The target is a 4Fe-4S ferredoxin from Chloroflexota.

Target sequence: MNGMLSVDAKKCMGCYACEIACKEVHGIPPEKLSWIKVVRSDAASSEAEKRGHYLLMVCVHCASPPCVEACPEGVIAQREDGIVLIDSADCTGCELCMEACPYGAIFFSEEDGVAFKCDLCLERVERELWPSCVQHCFAQAFCFEPVG

Starting minibinder sequence: QEVEILRASLVRLFPRFSDRAARRLMSMSNKEFISFQAQWSKADDDETRRQILKNNLGMSDEEADKFLREMQ

All structures and binding effects described here are computed predictions, and none has been measured.

The first mutant carries Phe36→Ala in helix 3 of the binder. The starting design, which is the template until a mutant improves on it, has no reliable placement on the target, so no contacts can be assigned to Phe36. Following this swap, the complex is predicted to show impaired binding. The mutant cannot be placed reliably either. Reducing a phenyl side chain to a methyl group removes much nonpolar surface, which may be needed for the binder's fold or for an interface.

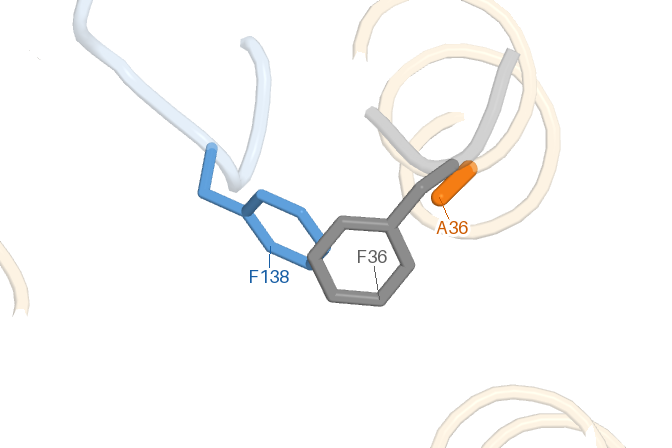
Phe36→Ala near target Phe138, with the template laid onto the mutant's pose, the old side chain in gray, the new one in orange and target residues in blue. Each close-up shows one of several predicted models, with close polar atoms joined by dashes; the text goes by what most predictions agree on, which may be fewer bonds.

The next mutant carries Leu10→Phe in helix 1, where the leucine has no assignable target partner. Once this swap is made, the binder is expected to grip the target more loosely than the template does. Its position remains uncertain, so contacts offer no explanation. The swap preserves hydrophobicity, which suggests that the size or rigidity of the ring is the difficulty.

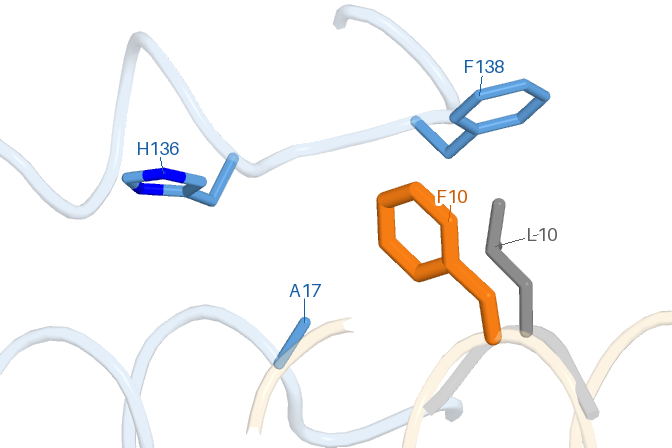
Leu10→Phe with target Ala17, His136 and Phe138.

Arg16→Ile in helix 1 is combined with Gln37→Asp in helix 3, and neither original residue has defined target contacts. The binding outlook for the pair is likely negative, and no dependable binding mode emerges. Together the swaps remove a positive charge, add a negative one and introduce residues less inclined to form helices. Any of these could contribute, and neither swap can be singled out.

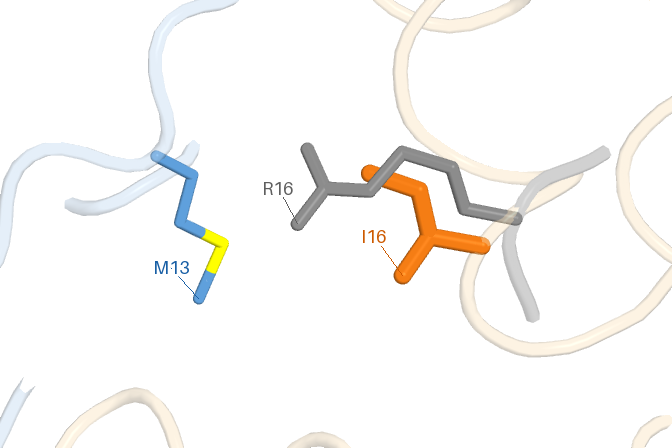
Arg16→Ile with target Met13.

Glu2→Gly, in the binder's N-terminal loop, is paired with Arg16→Met, again at positions without known partners. Against the template, this mutant likely loses on binding. Its placement is unresolved and leaves the cause open. Both mutants lacking Arg16 fare worse, but each carries a second swap, so a need for arginine is not established.

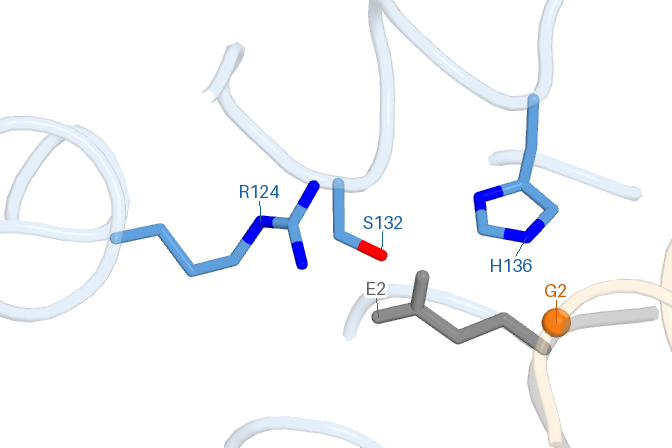
Glu2→Gly with target Arg124, Ser132 and His136.

Leu6→Tyr and Gln37→Tyr put aromatic rings on helices 1 and 3, replacing residues whose contacts are undefined. This mutant's affinity for the target is estimated to be lower than that of the template. Neither tyrosine can be located against the target with confidence. One or both rings may be too bulky, although there are no contacts to confirm this.

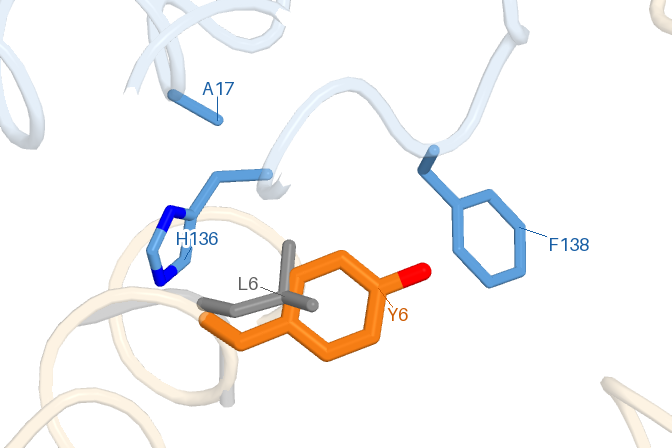
Leu6→Tyr with target Ala17, His136 and Phe138.

Phe67→Ala shortens a helix 5 residue that likewise has no assigned partner. The binder with this swap is predicted to be a weaker hit than the template, and it still lacks a settled orientation. As at position 36, the loss of a large hydrophobic group could cost internal packing or potential binding surface. The starting design remains the template.

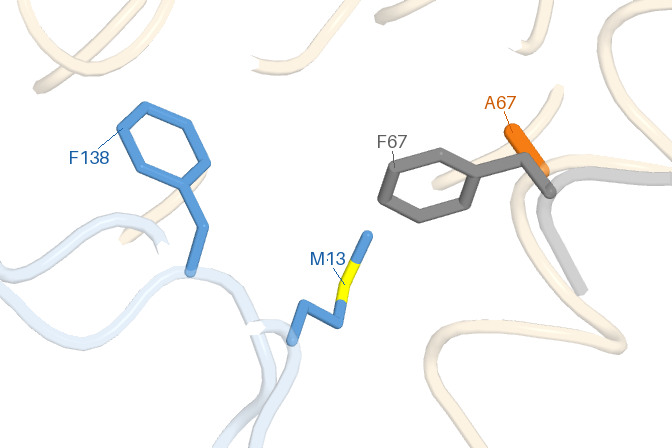
Phe67→Ala with target Met13 and Phe138.

Glu70→Gln neutralizes a helix 5 side chain with no defined contacts in the template. Following the swap, the modelled complex shows essentially unchanged binding. Gln70 does lie against target Met13 in the mutant, but a polar amide beside a nonpolar side chain plausibly adds little. The swap is not carried forward.

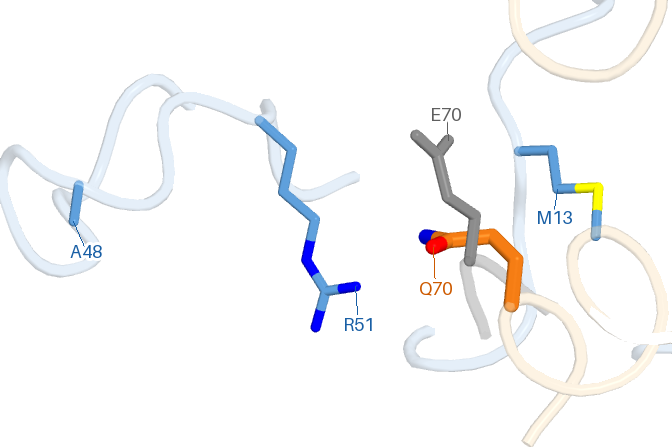
Glu70→Gln with target Met13, Ala48 and Arg51.

Leu6→Met exchanges the branched helix 1 leucine, whose partners are undetermined, for an unbranched side chain of similar volume. Once it is made, the binder is expected to grip the target far more tightly than the template does. The complex now has a defined arrangement, with Met6 resting against target His136 and Phe138. Methionine is flexible, and its polarizable sulfur interacts well with aromatic rings, so it may fit this pair in a way that leucine and tyrosine cannot. This mutant becomes the template.

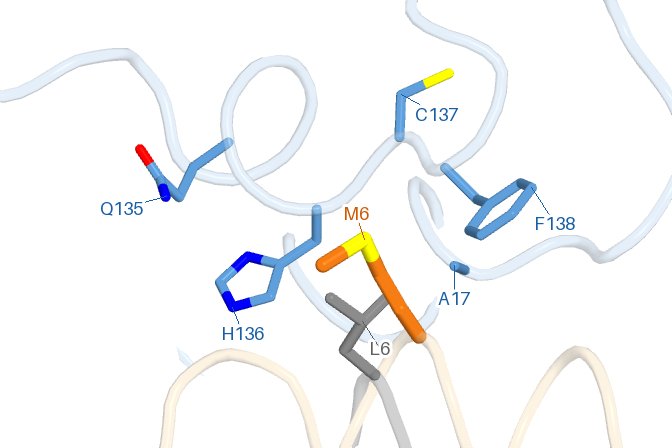
Leu6→Met with target Ala17, Gln135, His136, Cys137 and Phe138.

Ile52→Thr alters a helix 4 residue that makes no persistent contact with the target. The predicted binding outlook is strongly negative, and the binder no longer has a reliable placement. Direct contacts do not account for this. A smaller, more polar residue may loosen the packing between the binder's helices and so disturb the binding face indirectly.

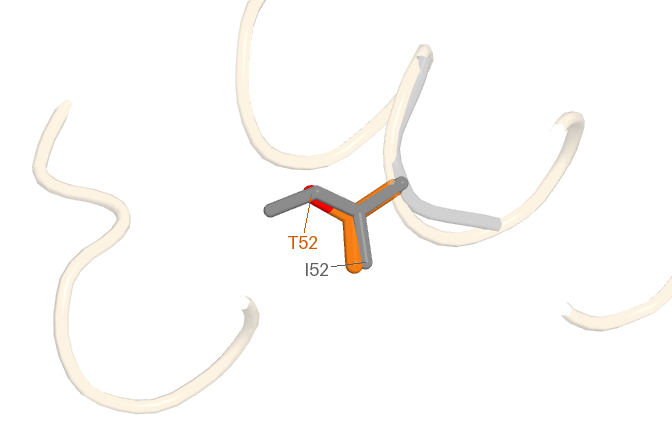
Ile52→Thr, with the mutant laid onto the template's pose and no target residue near enough to draw.

Val3→Tyr enlarges a residue early in helix 1 that also has no consistent target partner. Against the template, it likely loses on binding by a wide margin. The docking becomes uncertain, and no lost contact of Val3 explains why. The larger ring might crowd neighboring binder residues or hinder the approach of helix 1.

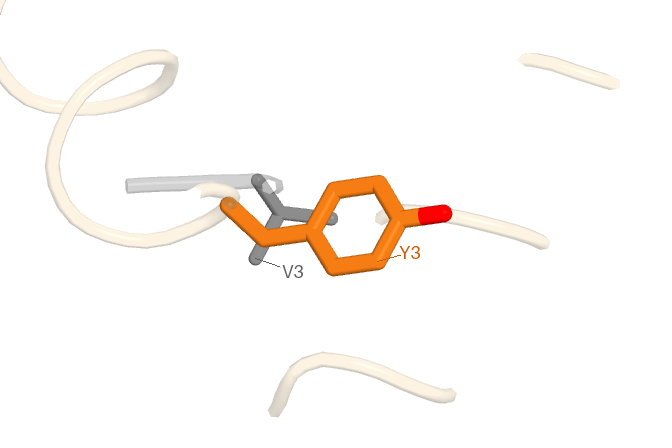
Val3→Tyr, with the mutant laid onto the template's pose and no target residue within drawing range.

Phe33→Tyr in helix 3 is combined with Gln72→Asn at the C-terminus. In the template, Phe33 sits against target Phe138, and Gln72 forms a backbone hydrogen bond to target His53. The mutant's affinity is estimated to be far lower than that of the template, and neither new residue can be placed with confidence. The added hydroxyl may be poorly tolerated in a nonpolar contact, whereas a backbone bond should depend less on the side chain. The two swaps are not tested apart, however.

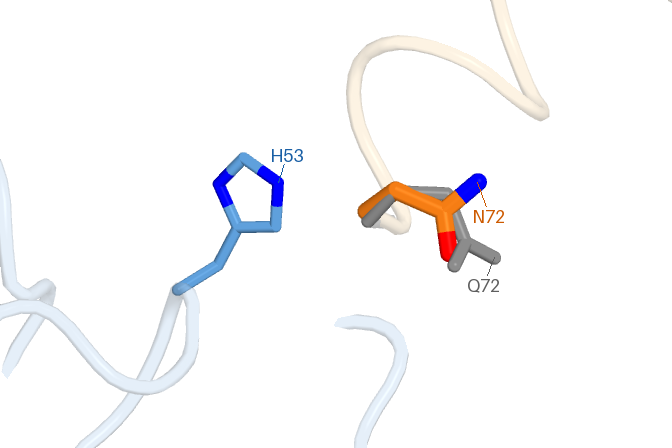
Gln72→Asn near target His53, with the mutant laid onto the template's pose.

Met6→Lys replaces the residue that contacts target His136 and Phe138. The binder with lysine is predicted to be a much weaker hit than the template, and its binding mode is no longer defined. Lysine is also long and unbranched, so reach and flexibility appear insufficient. Burying its charged amine against these rings would probably cost hydration without supplying a compensating partner.

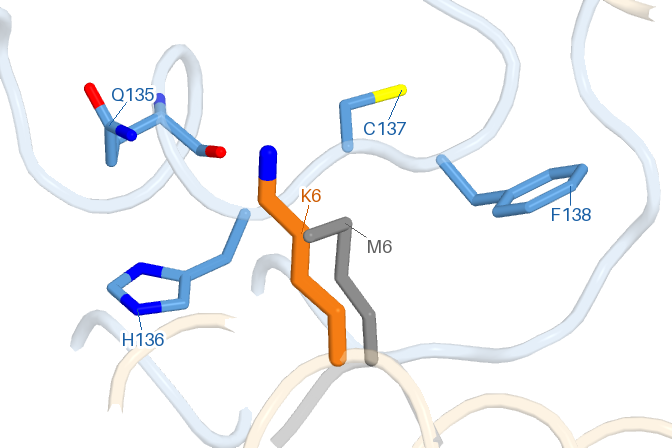
Met6→Lys with target Gln135, His136, Cys137 and Phe138, the mutant laid onto the template's pose.

Glu2→Gln removes the charge from a loop residue that lies against target Gln135 and hydrogen-bonds to it. Following this swap, the complex is predicted to show greatly impaired binding. Gln2 contacts target Glu24 instead, and binder Ile5 loses its contact with target Ala17. These changes suggest that the start of helix 1 shifts, perhaps because a carboxylate accepts the hydrogen bond from Gln135 better than an amide does. Glu2 is retained.

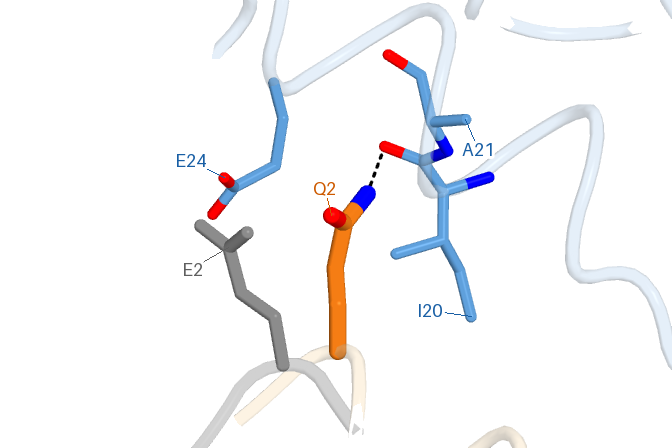
Glu2→Gln with target Ile20, Ala21 and Glu24, the template laid onto the mutant's pose.

Phe67→Leu and Glu70→Leu are made together in helix 5, where Phe67 contacts target Met13 and Glu70 only grazes target His53. Against the template, the pair likely loses heavily on binding. Leu67 still meets Met13, Leu70 brushes target Lys10, and binder Ile5 gains a contact with target Glu24, hinting at a changed orientation. These contacts do not clearly explain so large a loss. Leucine may cover Met13 less well than a ring does, consistent with Phe67→Ala, but the swap at position 70 could also be responsible.

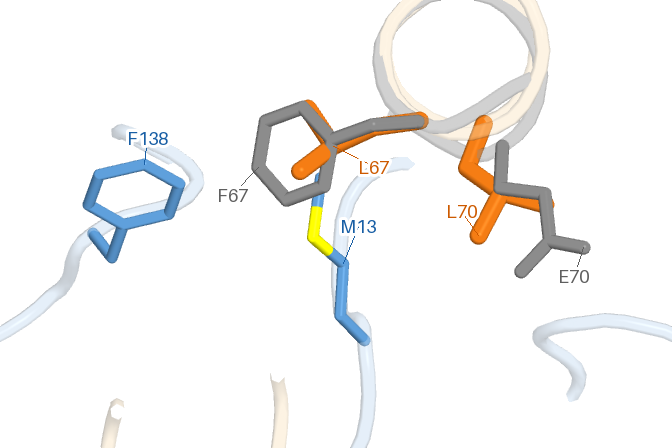
Phe67→Leu and Glu70→Leu with target Met13 and Phe138, the template laid onto the mutant's pose.

Ser9→Ala in helix 1 is paired with Ser41→Asn in helix 3. Ser9 lies against target Cys15 and Ala17, while Ser41 makes only marginal contact with target Gln140. This mutant's affinity is estimated to be higher than that of the template. Ala9 keeps the same partners, and Asn41 hydrogen-bonds to the backbone of target Phe138 while contacting target Ala139 and Gln140. Alanine favors helices and probably suits its small nonpolar neighbors, and asparagine seems to reach a backbone group that serine cannot. Either or both may supply the gain, and both swaps enter the template.

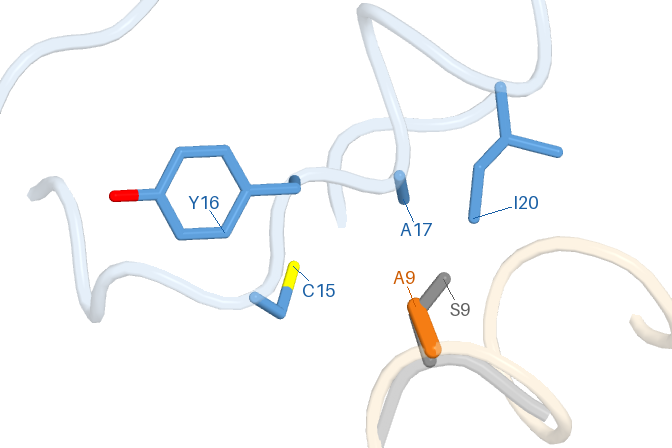
Ser9→Ala with target Cys15, Tyr16, Ala17 and Ile20.

On this template, Met6→Lys is combined with Phe36→Leu. Met6 touches target His136 and Phe138, and Phe36 also bears on Phe138. Once the swaps are made, the binder is expected to hold the target far more loosely, and it can no longer be positioned reliably. The result agrees with the earlier lysine mutant, so the charge at position 6 may be enough to explain it. The separate effect of Leu36 is unknown, and neither swap is kept.

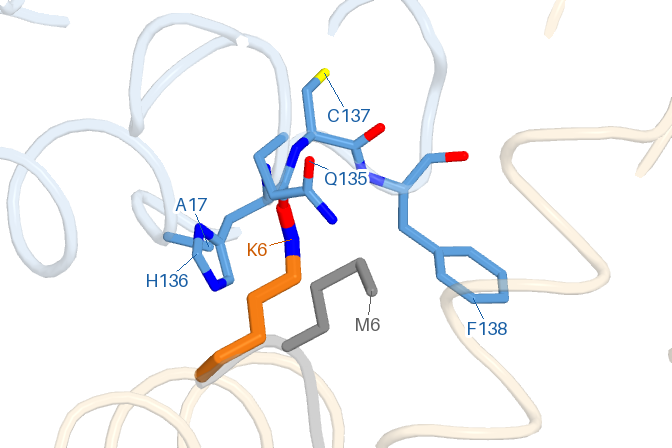
Met6→Lys with target Ala17, Gln135, His136, Cys137 and Phe138.

The best design overall carries Leu6→Met, Ser9→Ala and Ser41→Asn. It is predicted to bind far better than the starting design, and its interface is modelled with confidence.

Final sequence: QEVEIMRAALVRLFPRFSDRAARRLMSMSNKEFISFQAQWNKADDDETRRQILKNNLGMSDEEADKFLREMQ

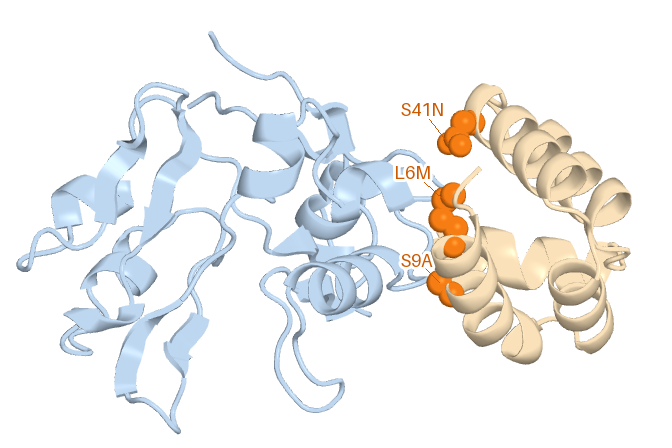
The whole final complex, with the target in pale blue, the binder in pale orange and the side chains that differ from the start as orange spheres.

For this target, the predictions favor a mostly hydrophobic binder face that covers two loop residues, Phe138 and Met13. Target Phe138 is surrounded by binder Met6, Leu10, Phe33, Phe36, Gln37 and Trp40, and target Met13 by binder Leu10, Leu13, Trp40, Phe67 and Met71. Helix 1 extends this face: Ile5 meets target Ala17, Ile20, Ala21 and His136, while Ala9, Leu10 and Leu13 gather around target Cys15. The clearest preference is for flexible, uncharged methionine at position 6, against target His136 and Phe138. The models also favor leucine over phenylalanine at 10, large nonpolar rings at 36 and 67 and, less certainly, a small residue at 9. The amides Gln37 and Asn41 complement the packing with hydrogen bonds to the backbone of target Phe138.

The predictions argue against lysine at position 6, alanine at 36 or 67, and glutamine in place of Glu2. They also disfavor tyrosine at 3 and threonine at 52, so positions without steady target contacts cannot be assumed free to vary. Tyrosine at 6, 33 or 37, aspartate at 37, and leucine at 36, 67 or 70 are best treated with caution, although the evidence against them comes only from paired swaps.